# Designing a minibinder against a TNT domain-containing protein

The target is a TNT domain-containing protein from Pseudomonadota.

Target sequence: MEGKVQEDLGIWPPNNGAYGPVEKVTLKPDDFVDRYGTPKGTFISPEGVLFEERALPSSSLNAPYNVYEILKPIEDVSKAKALPWFGQPGQGTQYKLSKPVQWYLDNGYLKEVTR

Starting binder sequence: MSNEVFKFALANILKALNEGNMDAVGIFLLVLKSQYSGLSPSQQRALDRFRRYFDRDEYDKLRAALQDFIAQ

Co-folded model of the target and the binder:
């Protein structure tokens, strides 16, 4: 019930969905990340984190899904576990970038990968 | 969907837009799209405009359109 209300009424989670400690990390070249959503957003995860672990509303299954390869070190990334929200269990690793994914694509930090 | 509930969701999208939280804007526009058949024709037309403006990065137009619908 509460998760459906969060989804239907547009209630964003506290702390941008961070559950527990938030660490600043550098993402390394040759690693892979993925995202449900357009590259206008800032959230990515290690490739393969289960959808329900991301604590996104189920409608995000209809969003674009892309895998990206990291080509250059990406600094100032906030790493945390996803807060259970929108009726999903969460607790998968989430990365919040300091710029939109599109910026990293445009500047050669990320490359879209065909799977 | 009642206009009261629709406007409440739009107010939260507007809040996210004003905060620069484009993840929330995109996610909640998509949530409304997933409920499209339950929207009135007026709500459907508005949502189509909101999504077009968002897709084209026309955020000033998006903000104005959200504000206009909420004010009705």
């Amino acid at each position: 019930m509460e998760g459906k209300v969060q989804e239907d009424l547009g209630i964003w989670p506290p702390n941008n969905g961070a559950y527990g400690p938030v660490e600043k990390v550098t993402l390394k070249p040759d690693d892979f990340v993925d995202r449900y959503g357009t590259p206008k957003g800032t959230f990515i995860s290690p490739e393969g984190v289960l959808f329900e672990e991301r604590a996104l509303p189920s409608s995000s299954l209809n969003a674009p899904y892309n895998v990206y390869e990291i080509l250059k070190p990406i600094e100032d990334v906030s790493k945390a576990k996803a807060l259970p929200w929108f009726g999903q269990p969460g607790q998968g690793t989430q990365y919040k970038l300091s710029k939109p994914v599109q910026w990293y694509l445009d500047n050669g930090y990320l490359k879209e990968v065909t799977r | 969907m009642s206009n009261e509930v629709f406007k409440f969701a739009l107010a939260n999208i507007l809040k996210a837009l004003n905060e620069g939280n484009m993840d929330a804007v995109g996610i909640f526009l998509l949530v409304l799209k997933s409920q499209y058949s339950g929207l009135s024709p007026s709500q459907q037309r508005a949502l189509d405009r909101f999504r077009r403006y968002f897709d084209r990065d026309e955020y000033d137009k998006l903000r104005a359109a959200l504000q206009d619908f909420i004010a009705q």

All structures and outcomes here are computed rather than measured, so real binding may differ.

## The surface around target Leu9 and Trp12

Round 1 changes binder Phe28 to Leu, and predicted affinity decreases. From helix 2, Phe28 lies against target Gly10, Ile11, Trp12 and Phe86, whereas the variant cannot be placed reliably. In this setting, the smaller side chain may cover too little of that largely nonpolar patch. The starting design remains the incumbent, the best so far.

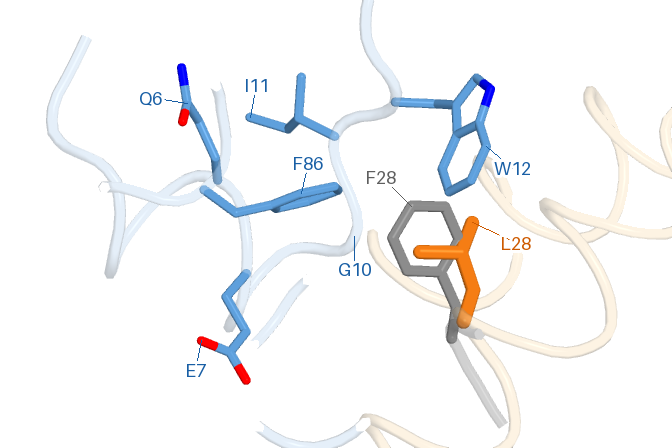
Binder Phe28 to Leu near target Gly10, Ile11, Trp12 and Phe86, with the old side chain gray, the new one orange and target residues blue. Only one of the repeated predictions is pictured each time, with dashes for its possible hydrogen bonds; some don't hold up in repeat predictions, and the text doesn't count them.

Round 2 substitutes binder Ala9 to Asp, for a large predicted loss. Ala9, on helix 1, only grazes target Asp8 and Leu9. The variant has no dependable pose, but a carboxylate beside an acid and a hydrophobic side chain is plausibly a poor match.

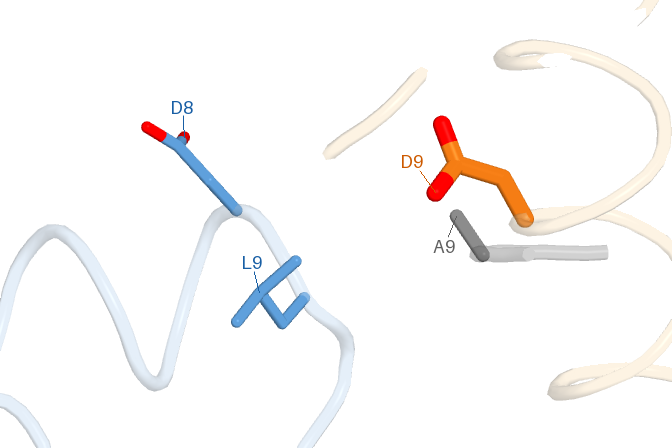
Binder Ala9 to Asp beside target Asp8 and Leu9.

In round 3, binder Phe28 to His is computed to be strongly unfavorable, and the binding mode becomes uncertain. Histidine keeps a flat ring but adds polar nitrogens, which probably suit the patch around target Ile11 and Trp12 poorly.

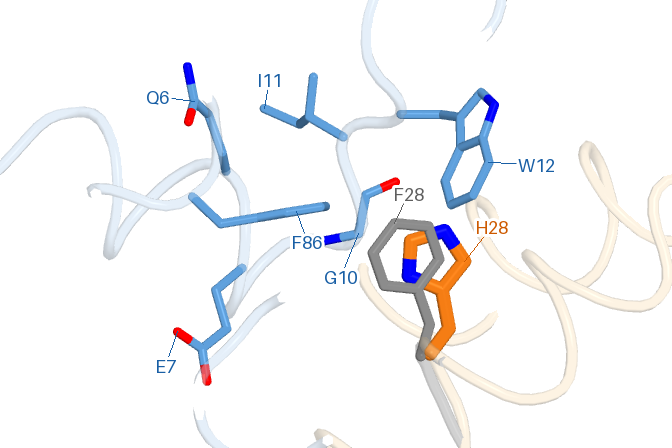
Binder Phe28 to His, laid onto the earlier pose, near target Ile11, Trp12 and Phe86.

## Along binder helix 2 and its neighbors

Round 4 combines binder Asp23 to Trp, Leu30 to Arg, Ser34 to Asn and Tyr59 to Glu. The result is far inferior by the score, with no trustworthy pose. In the incumbent, Asp23 forms a salt bridge with target Arg35 and hydrogen bonds with the side chain and backbone of target Thr42, a network tryptophan could hardly reproduce. Leu30 rests on target Ser59 and Ala63, while Ser34 and Tyr59 are peripheral. Losing Asp23 is a plausible cause, but the substitutions cannot be separated.

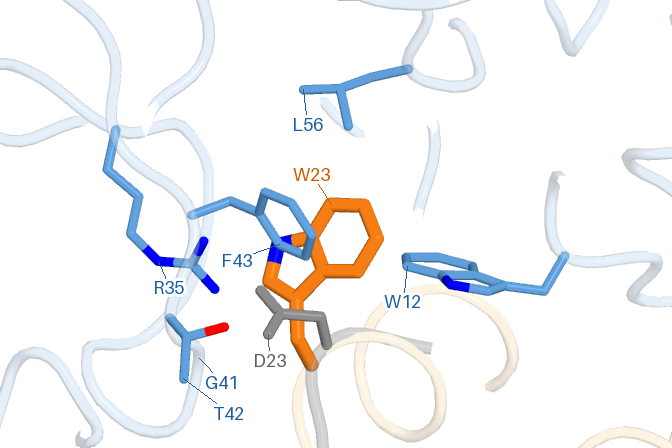
Binder Asp23 to Trp, laid onto the earlier pose, near target Trp12, Arg35, Thr42 and Phe43.

Round 5 takes binder Gln35 to Arg, and predicted affinity increases greatly. Glutamine offers a hydrogen bond to target Asp8, whereas arginine forms salt bridges with both Glu7 and Asp8. Attraction to this acidic pair apparently outweighs the like charge of nearby target Lys4. Arg35 joins the incumbent.

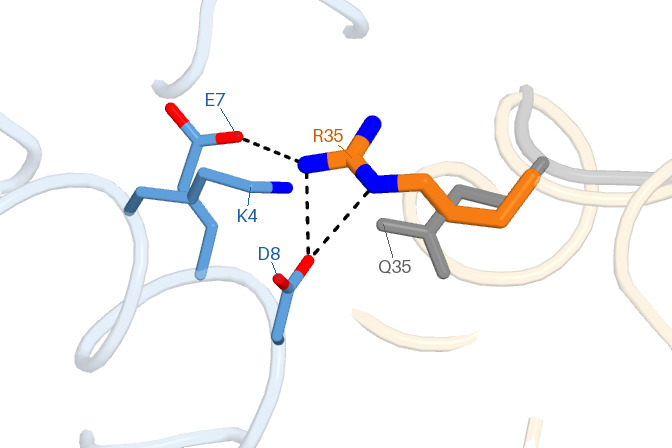
Binder Gln35 to Arg with target Lys4, Glu7 and Asp8.

In round 6, binder Val31 to Met is predicted to weaken binding sharply. Valine sits against target Glu7 and Pro57, while the methionine variant finds no convincing pose. A long nonpolar side chain may fit this partly polar site badly.

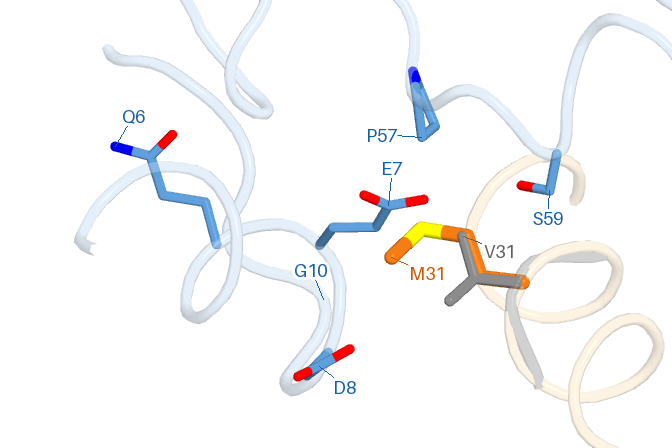
Binder Val31 to Met near target Glu7, Asp8, Pro57 and Ser59.

## The rim from target Glu7 to Trp12

Round 7 changes binder Ala9 to Ile and brings a large predicted loss. Both side chains touch target Leu9, and binder Arg35 even adds packing against target Asp8, so the contacts do not explain the result. One possibility is that beta-branched isoleucine suits helix 1 less well than alanine.

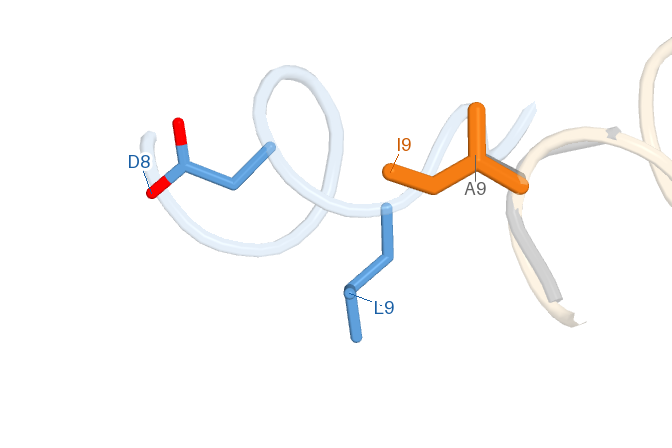
Binder Ala9 to Ile beside target Asp8 and Leu9.

Round 8 tries binder Phe28 to Leu with Arg35 now present, and predicted affinity decreases steeply. The pose is again unreliable. The added salt bridges apparently cannot compensate for removing the ring from target Gly10, Ile11, Trp12 and Phe86.

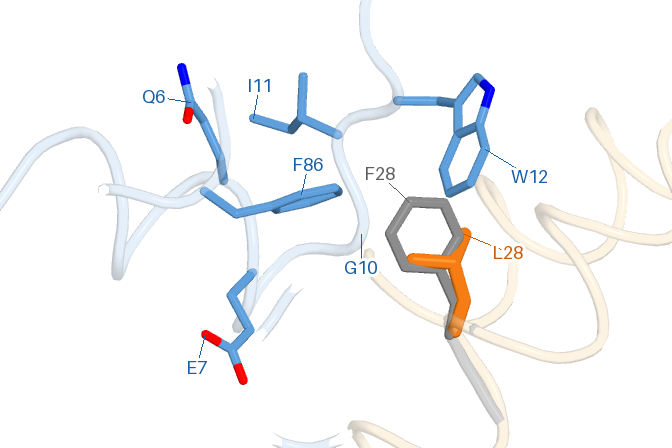
Binder Phe28 to Leu near target Gly10, Ile11, Trp12 and Phe86.

Round 9 pairs binder Ala9 to Ile with Val31 to Met, a combination computed to be highly unfavorable. Ile9 still meets target Leu9, while Met31 keeps target Glu7 and trades Pro57 for Gly10. Binder Arg35 moves away from target Lys4 and gains a hydrogen bond to the Asp8 backbone, but loses its salt bridge with Glu7. Neither substitution rescues the other.

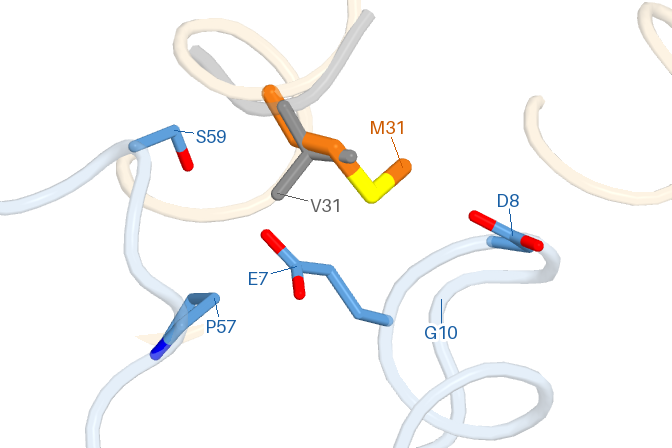
Binder Val31 to Met with target Glu7, Gly10 and Pro57.

In round 10, binder Asn21 to Phe is far inferior by the score. Asn21 lies in the loop before helix 2 and touches target Trp12. Although aromatic rings often pack well together, this variant has no credible pose. Asparagine adopts turn conformations more easily than phenylalanine, so the loop's shape may be what suffers.

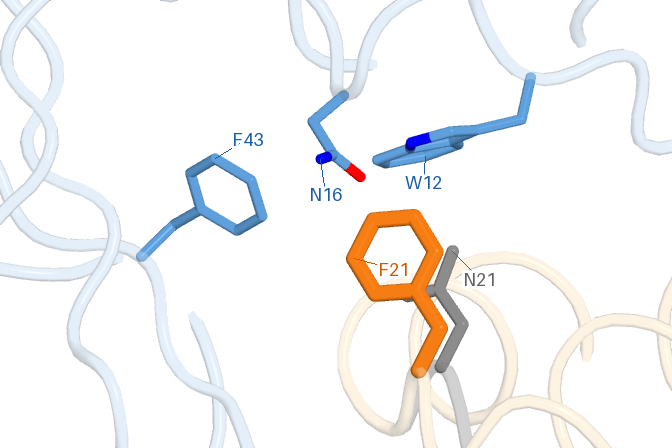
Binder Asn21 to Phe near target Trp12, Asn16 and Phe43.

## The flanks at target Lys40 and Ala63

Round 11 substitutes binder Phe54 to Glu, leaving predicted affinity essentially unchanged. Phe54, on helix 3, leans on target Lys40. Glu54 hydrogen bonds to that lysine through its backbone but forms no salt bridge, and binder Met22 loses its own contact with Lys40. The gains and losses may cancel, and the incumbent keeps Phe54.

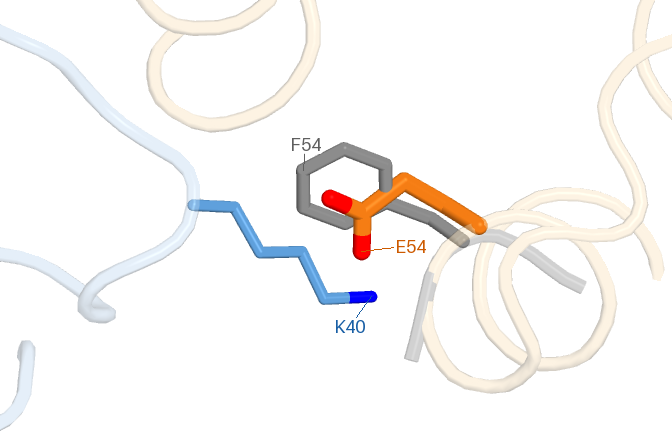
Binder Phe54 to Glu beside target Lys40.

Round 12 changes binder Leu30 to Met, which is predicted to weaken binding. Both residues contact target Ser59 and Ala63, so the contacts offer no explanation. The more flexible methionine may cost more to hold in place.

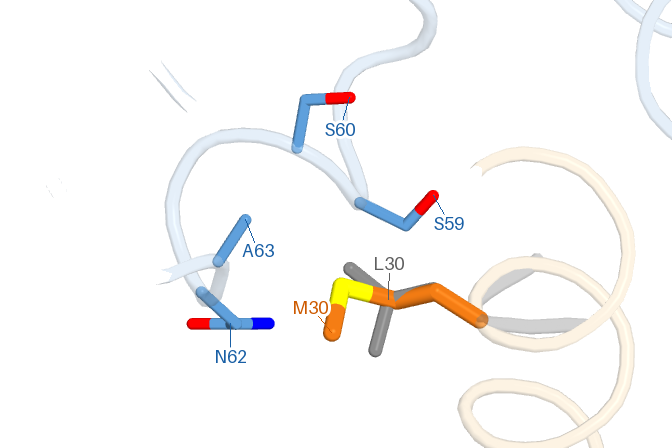
Binder Leu30 to Met with target Ser59 and Ala63.

With binder Phe54 to Trp, round 13 yields a predicted gain. Trp54 keeps the packing against target Lys40 and adds a hydrogen bond to it from the binder backbone. Glu54 had that bond without the packing, so having both probably matters. A broad indole ring is a good surface for lysine's long hydrocarbon stem. Trp54 is carried forward.

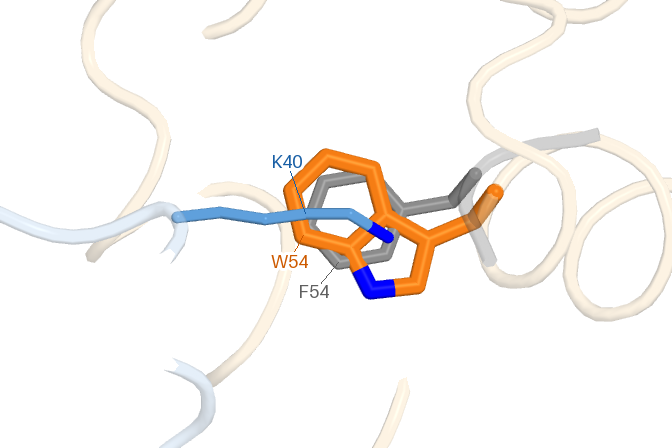
Binder Phe54 to Trp beside target Lys40.

## The central face, from target Glu7 to Ser59

Round 14 introduces binder Ala16 to Gly, Ile27 to Ala, Val31 to Asn and Leu39 to Phe. Together they are computed to be favorable, and all enter the incumbent. Positions 16 and 39 make no lasting target contact before or after. Ala27 keeps target Pro57 but gives up Trp12, and Asn31 leaves Pro57 while adding hydrogen bonds to target Glu7 and Asp8.

Nearby, binder Arg35 leaves target Lys4 and Glu7 to engage Asp8 more fully, and binder Leu30 loses target Ser59. An amide at position 31 plausibly suits these polar surroundings, but this round cannot assign credit.

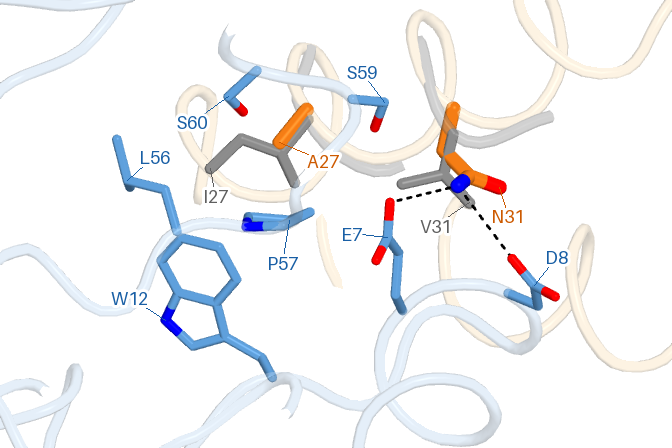
Binder Val31 to Asn and Ile27 to Ala with target Glu7, Asp8, Trp12 and Pro57.

Round 15 makes binder Phe8 to Trp, Ala9 to Tyr, Ala24 to Leu and Arg35 to Thr. Predicted affinity decreases drastically, and the pose is unresolved. In the incumbent, Phe8 and Ala9 touch target Leu9 and Ala24 touches target Trp12, so larger residues could crowd both sites. Threonine also cannot replace the salt bridge to target Asp8. Any of these changes could contribute.

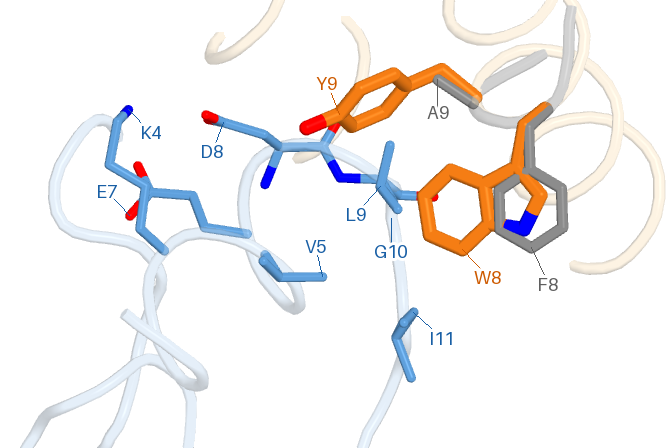
Binder Phe8 to Trp and Ala9 to Tyr, laid onto the earlier pose, near target Asp8, Leu9 and Gly10.

In round 16, binder Asn31 to Met gives a predicted loss. Methionine touches target Glu7 and Asp8 but lacks asparagine's hydrogen bonds to them. Binder Arg35 regains its salt bridge with Glu7, yet returns toward target Lys4 and loses its bond to the Asp8 backbone. Hydrogen bonding seems more useful at position 31 than nonpolar bulk.

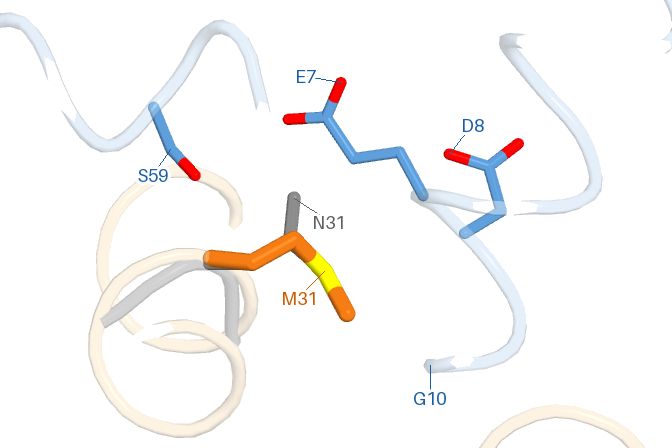
Binder Asn31 to Met with target Glu7 and Asp8.

Round 17 combines binder Phe8 to Leu and Phe28 to Leu. The pair is superior by the score and is carried forward. Leu8 still meets target Leu9, while Leu28 keeps target Gly10 and Trp12 but gives up Ile11 and Phe86. Binder Asp23 loses its contact with Trp12 and gains a hydrogen bond to the target Phe43 backbone. Binder Ala27 shifts from target Pro57 to Trp12, and Asn31 now bonds to the Glu7 backbone.

These shifts suggest that the binder settles differently with smaller side chains. Leu28 was a predicted loss in rounds 1 and 8, so its effect appears to depend on context, whether Leu8 or the substitutions adopted since.

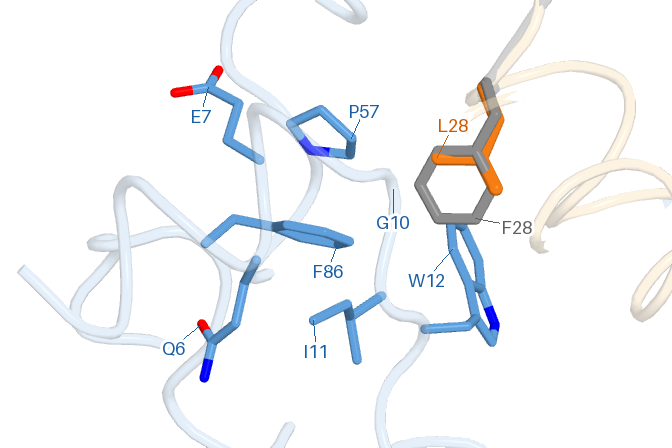
Binder Phe28 to Leu with target Gly10, Ile11, Trp12 and Phe86.

Round 18 returns binder Asn31 to Val, which is predicted to weaken binding. In the incumbent, Asn31 hydrogen bonds to the target Glu7 backbone and to Ser59. Valine instead packs against Glu7 and Pro57, bonding to Ser59 only through its backbone. Binder Ala27 and Leu30 recover some packing, but binder Asp23 and Arg35 lose their bonds to the backbones of target Phe43 and Asp8, respectively. This single substitution supports a role for Asn31 in organizing the polar contacts.

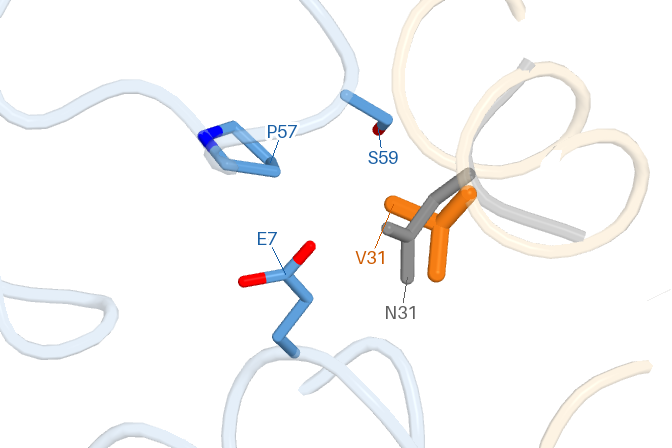
Binder Asn31 to Val with target Glu7, Pro57 and Ser59.

## The whole interface

The best design comes from round 17 and is far superior to the start by the score, with a confidently modelled interface. It carries Leu8, Gly16, Ala27, Leu28, Asn31, Arg35, Phe39 and Trp54.

Final binder sequence: MSNEVFKLALANILKGLNEGNMDAVGALLLNLKSRYSGFSPSQQRALDRFRRYWDRDEYDKLRAALQDFIAQ

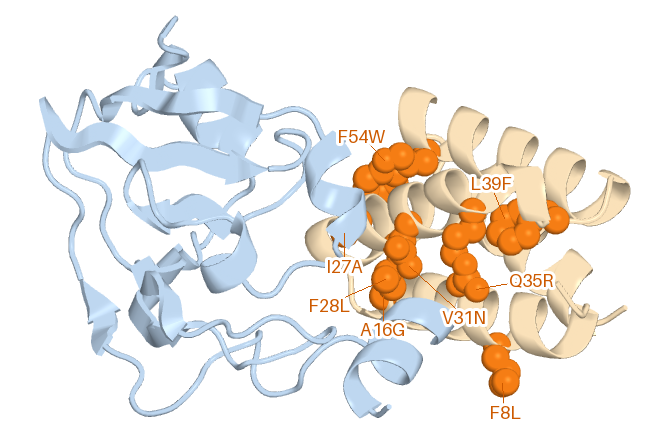
The final complex, with the target pale blue, the binder pale orange and side chains that differ from the start as orange spheres.

The predictions favor polar contacts at both ends of binder helix 2. At one end, Arg35 pairs with target Asp8, and Asn31 hydrogen bonds to target Glu7 and Ser59. At the other, Asp23 engages target Arg35, Thr42 and Phe43, although it is never tested alone.

Between them, the predictions favor compact nonpolar side chains: binder Ala24, Ala27 and Leu28 against target Trp12, and Leu30 against target Ala63. On helix 1, Leu8 and Ala9 meet target Leu9, and Asn12 bonds to its backbone. Target Lys40 is best served by a broad aromatic at binder position 54, supported by packing from Met22 and a salt bridge from Asp57.

The predictions argue against acidic or larger residues at binder position 9, phenylalanine at 21, histidine at 28, and methionine at 30 or 31. At position 28, they favor leucine over phenylalanine only in the later design, alongside Leu8.